# Side-chain swaps in a nanobody against a DUF6504 protein

The target is a DUF6504 domain-containing protein from an unclassified Austwickia, and the sequence used here may be a single domain of it. The site spans a strand surface bearing Val11, Asp13, Val18, Thr21, Ser26 and Val28, and an adjoining loop from Pro68 to Leu72 that carries the positively charged Arg70.

Target sequence: MRCMNEPIAVVLDEDVPVAFTWRGRSYVVREVLDHWRERRAWWRTALEAGDLVAEDLEERVWRVAASPGRALATGVYDLGRSRAWRLVRIAD

Starting nanobody (VHH): EVQLVESGGGLVQAGGSLRLSCVASGITFDLDYMAWYRQPPGNERDWVATIIRGKPYYADSVKGRFTVSRDNAKNTLYLQMNSLEPEDTATYYCWDWDYTIWGQGTLVTVSS

The two are predicted to dock like this:
């Protein structure tokens, strides 16, 4: 898994990801593989800035199989949500 | 060759309406996964609306004002834009997932 921390726009159907946009490319979710919550290690920096609330310490992560086109390879992406959506990890 | 051609852009006053069209040409087109994006002047391309197997989805900034729809007989994706605001000013692009292609874009300018 390759770690990322990049903003994404996520299309939701009843709170479940069905598509996302990353670096100007649109990905369609073919399957939701798993979802869970993670604690974020960056909270030390956010606490020092005085902006942190409880929901900033944890992130809901969705592991999805998605591709940027019907004929293109399906990859595995971890989509994390706290205040905003971020691409957290990509499977190699 | 498969192409997407957008049309229907233009100058409109705030509060007005426009309907954009995206015509798919070149072969029989599976229009299950199409989207509209927009690029405001000097900014990055933003997601606007997506249609996936006939079900529409919208960015929060356009919900209730924009409607995406499809006419399979004409191989055309539409974006009906109502209650337009100056912040909607952008070049609007059609995108298709099946062929991974973009249209050339159509400019929408909303004056205050």
């Amino acid at each position: 898994m390759r770690c990322m921390n990049e903003p994404i726009a996520v299309v939701l159907d009843e709170d479940v990801p069905v598509a996302f946009t990353w670096r100007g490319r649109s990905y369609v979710v073919r399957e939701v593989l798993d979802h869970w919550r993670e604690r974020r290690a960056w909270w030390r920096t956010a606490l020092e800035a005085g902006d942190l609330v409880a929901e900033d310490l944890e992130e809901r992560v969705w592991r999805v199989a998605a591709s940027p086109g019907r004929a293109l390879a399906t990859g595995v992406y971890d989509l994390g949500r706290s205040r905003a959506w971020r691409l957290v990890r990509i499977a190699d | 060759e498969v192409q997407l051609v957008e049309s229907g852009g233009g100058l409109v006053q705030a509060g007005g309406s426009l309907r954009l069209s995206c015509v798919a040409s070149g072969i029989t087109f599976d229009l299950d996964y199409m989207a509209w994006y927009r690029q405001p002047p000097g900014n990055e391309r933003d997601w606007v609306a997506t249609i996936i197997r006939g079900k529409p989805y919208y960015a929060d900034s356009v919900k209730g004002r924009f409607t995406v729809s499809r006419d399979n007989a004409k191989n055309t994706l539409y974006l009906q834009m109502n209650s337009l605001e100056p912040e909607d000013t952008a070049t609007y692009y059609c995108w298709d997932w099946d062929y991974t292609i973009w249209g050339q874009g159509t400019l929408v300018t909303v004056s205050s």

Residues are numbered sequentially along each chain, without an antibody numbering scheme. All structures and effects on binding are a prediction model's estimates, and none has been measured. Each trial makes one or more swaps in the baseline, meaning the best binder so far, and is compared with it.

## CDR3 and the strand surface

Trial 1 makes the CDR3 swap T100I, which scores below the baseline. The binder's Thr100 rests against target Leu72, and isoleucine keeps that contact while also reaching Gly69. The added contact does not explain the decline, though the swap does remove a hydroxyl group. Threonine stays.

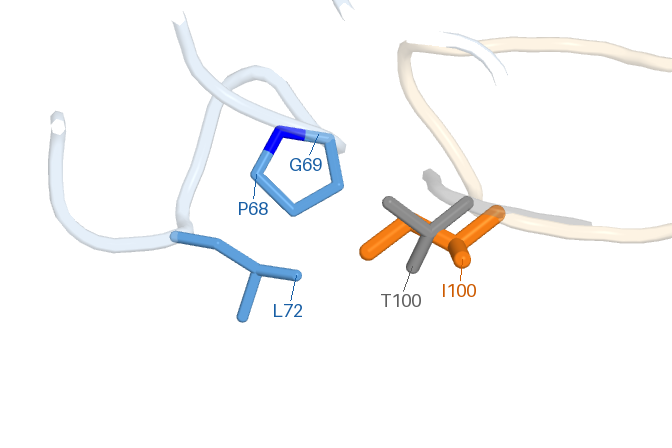
T100I beside target Pro68, Gly69 and Leu72, with the old side chain in gray, the new one in orange and target residues in blue. Throughout, dashed lines are the polar contacts of just the one model drawn; some don't hold up in repeat predictions, and the text doesn't count them.

In trial 2, W95G weakens predicted binding. The binder's Trp95, in CDR3, lies against target Ser26, whereas glycine makes no lasting contact and the pose shifts. Binder Tyr33 takes up Ser26 and binder Asp30 leans on Arg70, but framework Tyr37 loses its hydrogen bond to target Thr21, and CDR3 Trp97 its backbone bond to Arg70. The large indole ring probably helps seat the binder, and it is retained.

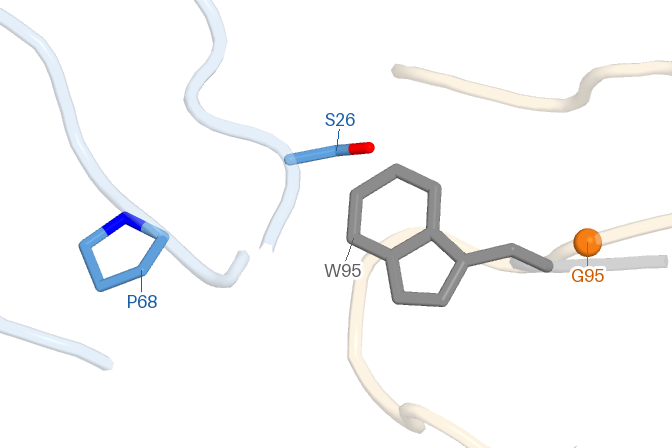
W95G with target Ser26 and Pro68.

With Y57I in trial 3, predicted affinity rises. The binder's Tyr57, in CDR2, spreads over target Val11, Leu12, Asp13 and Val18, while isoleucine settles along Ala9, Val10 and Val11. The pose shifts, and in the framework Trp47 now touches target Thr21 and forms a backbone-to-backbone hydrogen bond with Gly24. Binder Tyr37 trades its bonds to Thr21 and the Ser26 side chain for one to the Ser26 backbone. A compact aliphatic residue may suit this nonpolar stretch and let the framework sit better. This variant becomes the baseline.

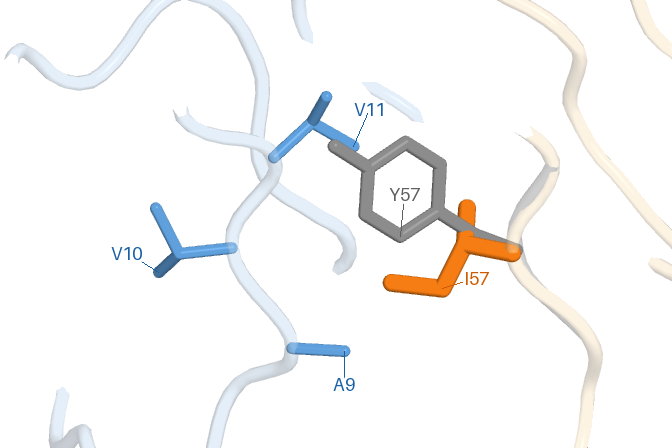
Y57I with target Ala9, Val10 and Val11, the old binder laid onto the new pose.

Trial 4, T100L, scores far below that baseline. In the shifted pose, binder Thr100 touches target Gly69, Ala71 and Leu72 and hydrogen-bonds to the backbone of Arg70 and Ala71. Leucine keeps only Gly69 and Leu72. Binder Trp97 and Asp98 gain some contact with the target, but the framework bonds to Gly24 and Ser26 disappear. The hydroxyl that leucine lacks plausibly fastens CDR3 to the target loop, and the swap is dropped.

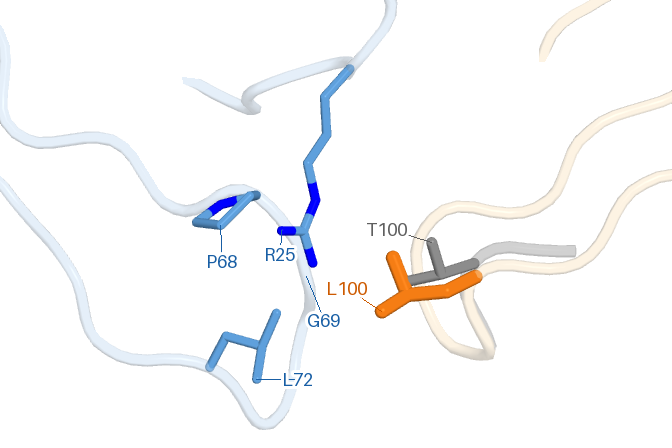
T100L with target Arg25, Pro68, Gly69 and Leu72, the old binder laid onto the new pose.

## CDR2 and the charges flanking the site

Trial 5 combines Y33W in CDR1 with R53H in CDR2, and the modelled interface deteriorates sharply. Tryptophan meets target Val28 as tyrosine does. Histidine touches Val18 but replaces the salt bridge from binder Arg53 to target Asp13 with a hydrogen bond, and binder Lys55 loses its own bridge to Asp13. Poorer charge pairing is a likely cost, although the bulkier ring at position 33 may also contribute. Neither swap is kept.

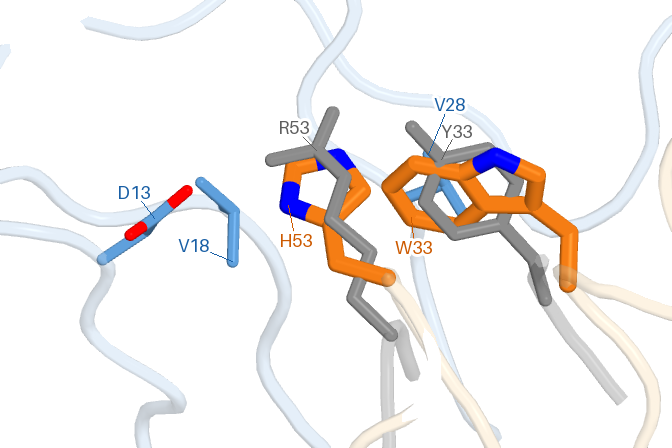
R53H and Y33W with target Asp13, Val18 and Val28.

Trial 6 pairs P56I with D98E, and predicted binding is stronger. Binder position 56, in CDR2, has no persistent target contact as either residue. In CDR3, glutamate preserves the salt bridge that Asp98 makes with target Arg70 and, being longer, also lies against that residue. Binder Ile52 gains target Val11, Val18 and Val28, while binder Lys55 gives up its bridge to Asp13. The gain could come from the longer acid, from freeing the CDR2 backbone of proline, or from both. The pair is carried forward.

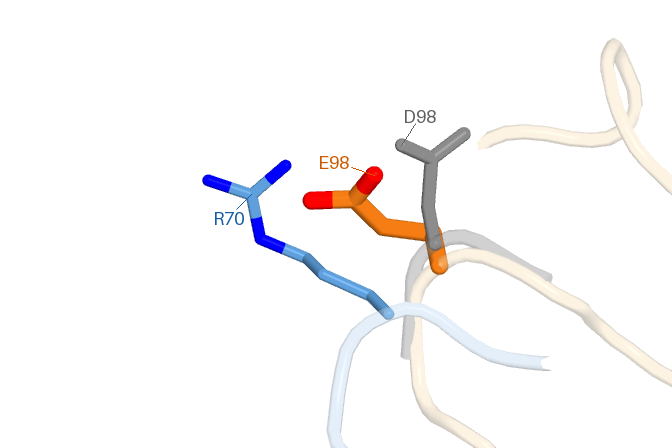
D98E with target Arg70.

Predicted affinity falls with R53Y in trial 7. Tyrosine lies against target Asp13 and Val18, but it cannot reproduce the salt bridge of binder Arg53. An uncharged ring appears to be a poor substitute for a positive charge beside this carboxylate, so arginine remains.

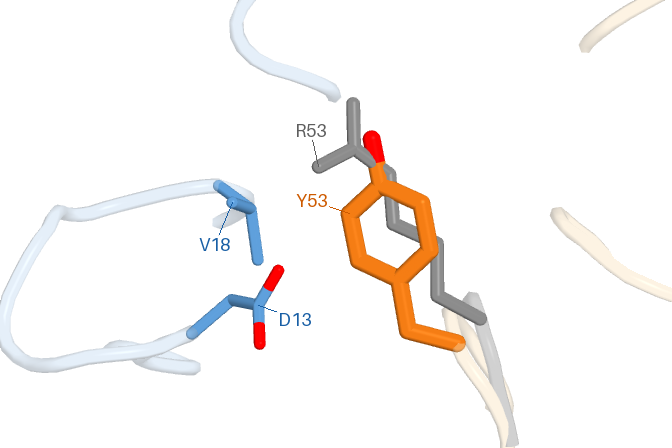
R53Y with target Asp13 and Val18.

Trial 8 introduces I52P and I57V, which together score well below the baseline. Binder Ile52 covers a nonpolar patch of target Val11, Val18, Ala19 and Val28, of which proline reaches only Val11 and Ala19. Valine at position 57 still touches Val11, while binder Lys55 comes away from target Leu12 and Asp13. Both swaps shrink a hydrophobic side chain, and proline may also distort CDR2, but their effects cannot be separated. Both isoleucines stay.

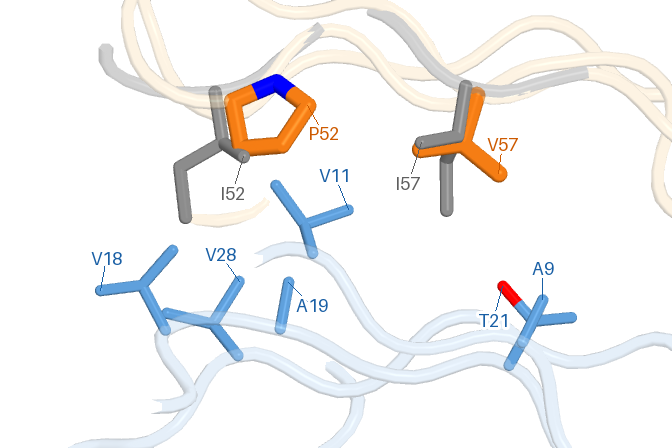
I52P and I57V with target Ala9, Val11, Val18, Ala19, Thr21 and Val28.

In trial 9, I52L with R53I gives weaker predicted binding. Leucine is the same size as isoleucine but branches farther from the backbone, and it retains only Val18 of the target's nonpolar patch. Isoleucine at position 53 forfeits the bridge to target Asp13 and finds no steady partner. Either loss could account for the result, and the baseline is unchanged.

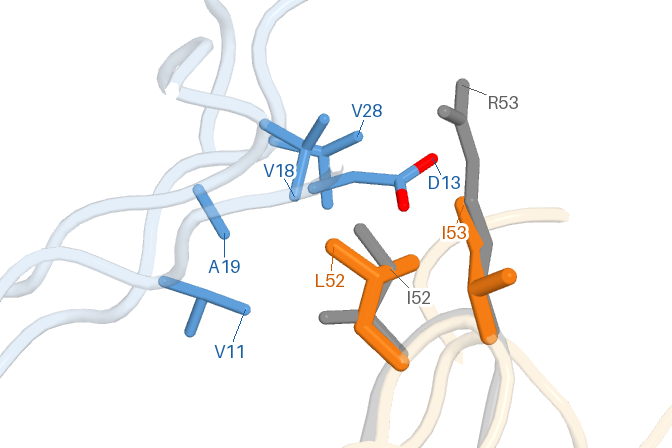
I52L and R53I with target Val11, Asp13, Val18, Ala19 and Val28.

## The Arg70 loop and the CDR2 turn

The modelled interface deteriorates markedly with T100G in trial 10. Glycine gives up all of binder Thr100's contacts with the target loop, including the hydrogen bonds to the Arg70 and Ala71 backbone. As with leucine, the framework bonds to target Gly24 and Ser26 vanish, and here binder Ile52 also leaves Val11. Thr100 seems to steady the interface well beyond its own neighbours, and it is kept.

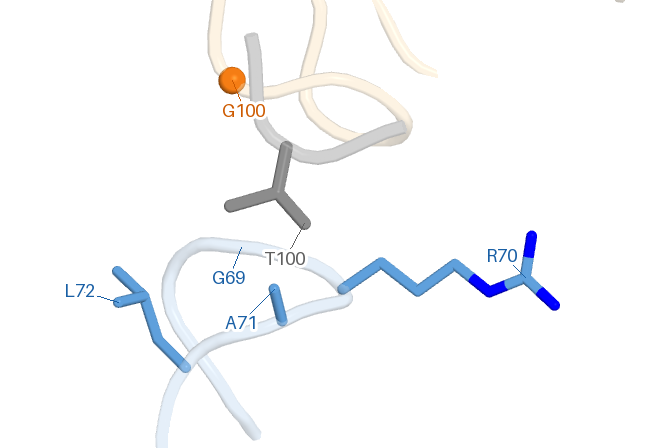
T100G with target Gly69, Arg70, Ala71 and Leu72.

Trial 11 joins E98K to T100V, and predicted affinity falls steeply. The variant cannot be placed reliably on the target, so its contacts are unknown. Lysine puts a positive charge where binder Glu98 pairs with target Arg70, and valine copies the shape of Thr100 without its hydroxyl. Charge repulsion and lost hydrogen bonding are both plausible causes, and both swaps are set aside.

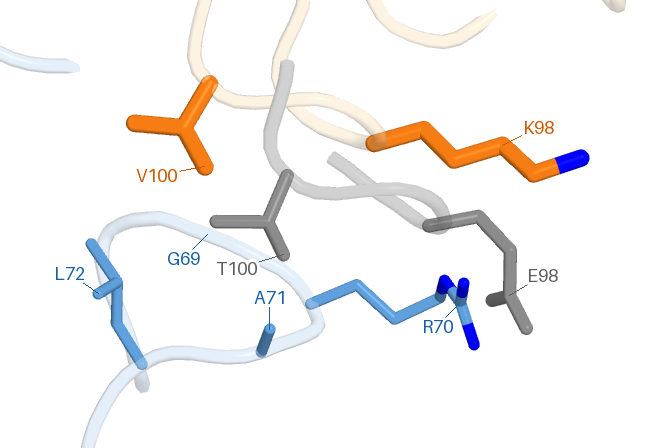
T100V and E98K with target Gly69, Arg70, Ala71 and Leu72.

R53S, in trial 12, scores below the baseline. The short, neutral serine makes no sustained contact in place of the bridge to target Asp13. Binder Ile52 also loses target Val11 and Val18, and the bridge between binder Glu98 and target Arg70 lapses. Every replacement tried at position 53 gives up the salt bridge and appears in a lower-scoring variant, which suggests that the charge matters. Arg53 is retained.

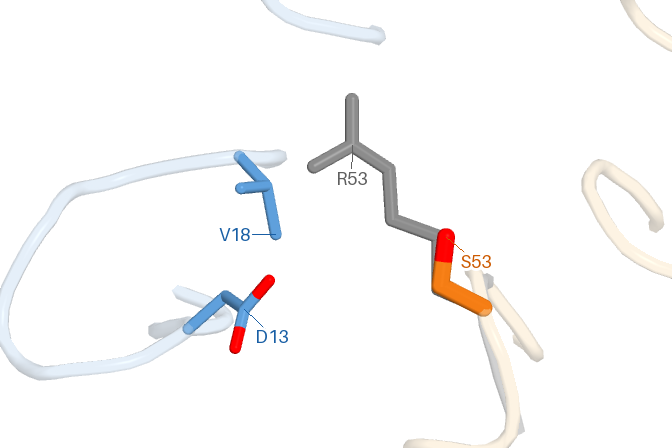
R53S with target Asp13 and Val18.

Trial 13 makes W97N and E98F, and predicted binding is much weaker. No dependable pose emerges. In the baseline, binder Trp97 nestles among target Val28, Arg30, Pro68, Gly69 and Arg70, hydrogen-bonds to Ser67, and pairs its backbone with that of Arg70. Asparagine is probably too small to fill this space, and phenylalanine removes the acid facing Arg70. The trial cannot apportion the loss, and neither swap is adopted.

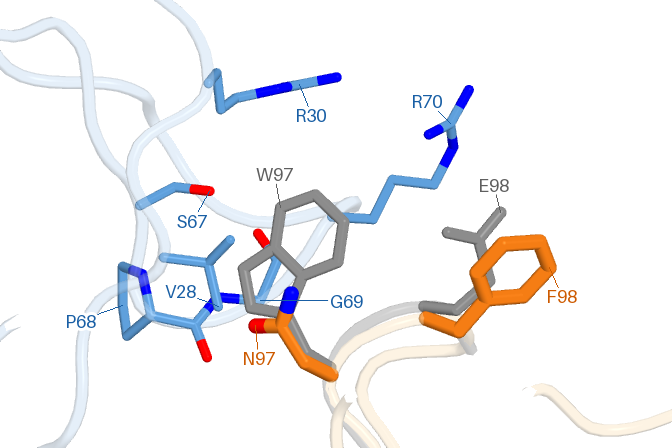
W97N and E98F with target Val28, Arg30 and Ser67 through Arg70, the variant laid onto the earlier design's pose.

With G54D in trial 14, the modelled interface improves. Neither glycine nor aspartate at this CDR2 position contacts the target consistently, and binder Ile52 loses target Val18 and Val28 while keeping Val11 and Ala19. The contacts therefore do not explain the gain. Aspartate is common in tight turns and may favor a useful loop shape, but that is conjecture. The swap enters the baseline.

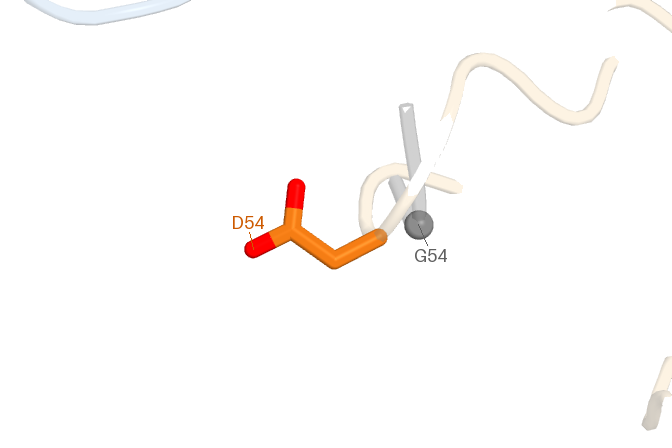
G54D, with no target residue close enough to be drawn.

Trial 15 repeats T100I on this newer baseline, where it scores far below its parent. Isoleucine touches target Gly69, Ala71 and Leu72 just as threonine does, but the hydrogen bonds to the Arg70 and Ala71 backbone are gone. Binder Trp95 also loses Leu72 and its bond to the Pro68 backbone, although binder Tyr37 gains a bond to target Gly24. The penalty is larger than in trial 1, perhaps because Thr100 does not yet make those hydrogen bonds in the starting pose. Threonine again stays.

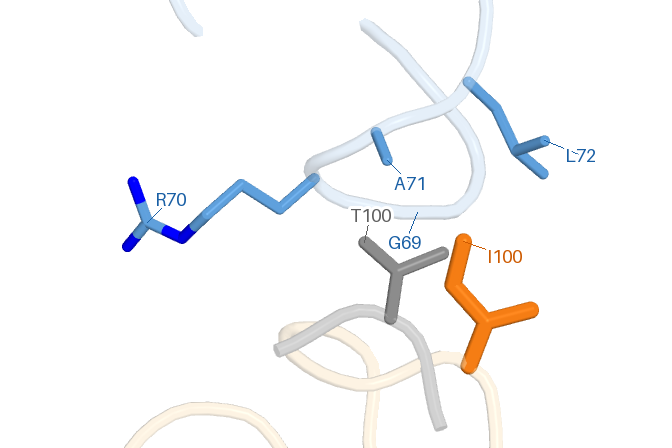
T100I with target Gly69, Arg70, Ala71 and Leu72.

## The aromatic residues around target Val28

In trial 16, Y33F and W97R bring a large fall in predicted affinity. The model finds no trustworthy placement for the variant. Both original binder residues touch target Val28, and while phenylalanine preserves a ring, arginine replaces the broad indole with a flexible, positive side chain. Its nearness to target Arg30 and Arg70 could be unfavorable, though this pair of swaps does not isolate that effect. Both are discarded.

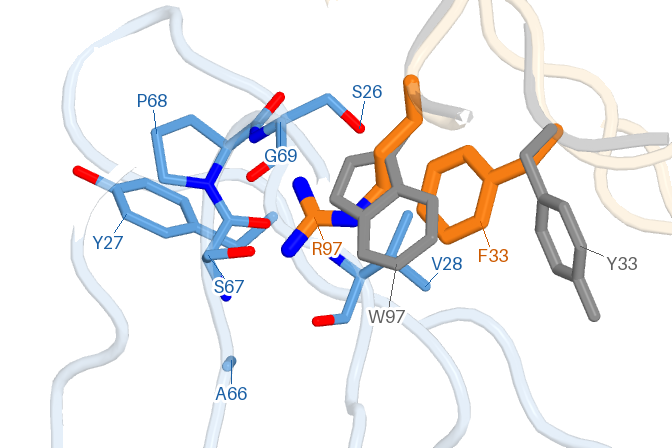
W97R and Y33F with target Ser26 through Val28 and Ala66 through Gly69, the variant laid onto the earlier design's pose.

Trial 17 couples Y33F with I52M, and predicted binding is weaker. Phenylalanine keeps the contact with target Val28. Methionine touches Val18 instead of Val11 and Ala19, much as leucine does at this position, and binder Trp95 lies less closely against target Pro68. Isoleucine's branching may fit the patch better, but the accompanying swap leaves that uncertain. The baseline stands.

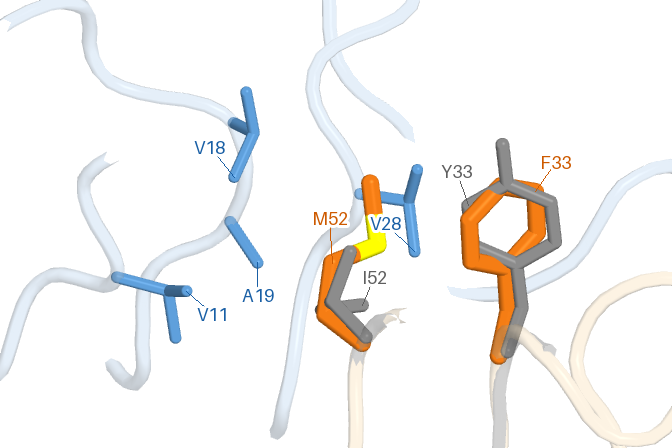
I52M and Y33F with target Val11, Val18, Ala19 and Val28.

W97L alone, in trial 18, scores far below the baseline. As with the other replacements of binder Trp97, no reliable pose is found, and here a single swap suffices. Leucine is hydrophobic but offers neither the wide ring that spans target Val28, Arg30 and the loop nor a side-chain donor for Ser67. Hydrophobicity alone seems insufficient, and tryptophan is kept.

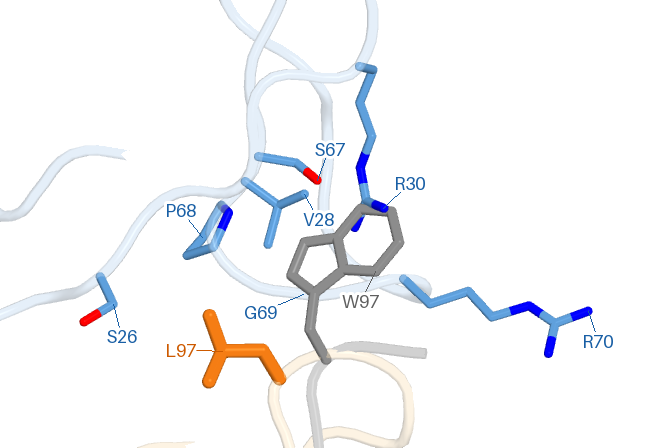
W97L with target Ser26, Val28, Arg30 and Ser67 through Arg70.

Trial 19 makes Y33F by itself, and the modelled interface deteriorates. The ring still meets target Val28, while binder Ile52 loses Val11. Binder Tyr33 has no target hydrogen bond in the baseline, so any benefit of its hydroxyl may be indirect. This swap could explain some or all of the decline in trial 17, but it does not by itself cause the loss of pose seen in trial 16. Tyrosine remains.

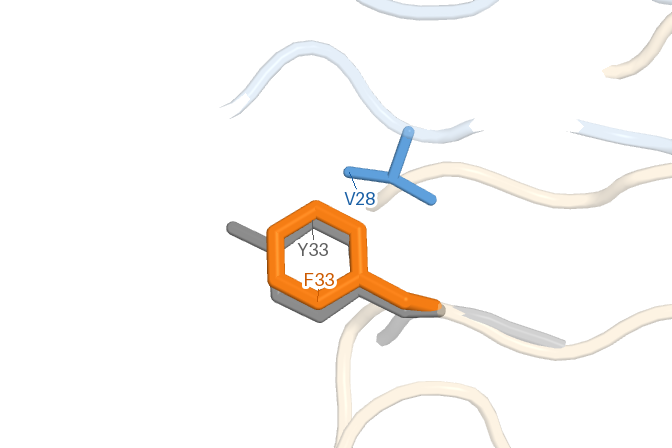
Y33F with target Val28.

## The interface as a whole

The best design is the variant from trial 14, which carries G54D, P56I, Y57I and D98E. It scores far above the starting nanobody, and its interface is predicted with confidence.

Final sequence: EVQLVESGGGLVQAGGSLRLSCVASGITFDLDYMAWYRQPPGNERDWVATIIRDKIIYADSVKGRFTVSRDNAKNTLYLQMNSLEPEDTATYYCWDWEYTIWGQGTLVTVSS

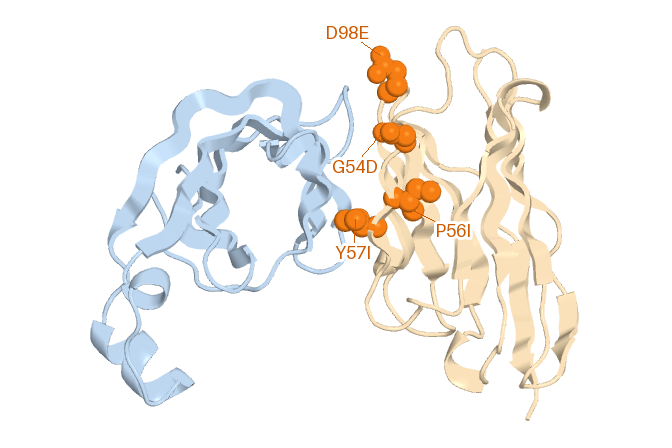
The final complex, with the target in pale blue, the binder in pale orange and the side chains that differ from the start as orange spheres.

At the target loop, the predictions favor a CDR3 that combines bulk with precise polar contacts. They prefer tryptophan at binder position 97, lying between target Val28, Arg30 and the loop, and threonine at 100, bonding to the backbone of Arg70 and Ala71. An acid at 98 pairs with target Arg70, and binder Trp95 supports the loop at Pro68 and Leu72.

On the strands, they favor isoleucine at binder positions 52 and 57 over target Ala9, Val11 and Ala19, arginine at 53 opposite Asp13, and tyrosine at 33 against Val28. Binder Tyr37, Trp47 and Thr50, never swapped, supply hydrogen bonds to target Gly24 and Ser26, while binder Lys55 rests on Val11 and Asp13. Asp54 and Ile56 belong to higher-scoring variants without any steady target contact, and Ile56 is never tested apart from Glu98.

The predictions argue against replacing binder Trp97, removing the Trp95 ring, dropping the hydroxyl at 100 or 33, or neutralizing position 53. Less directly, from combined swaps, they also disfavor reshaping Ile52 or taking away the negative charge that faces target Arg70.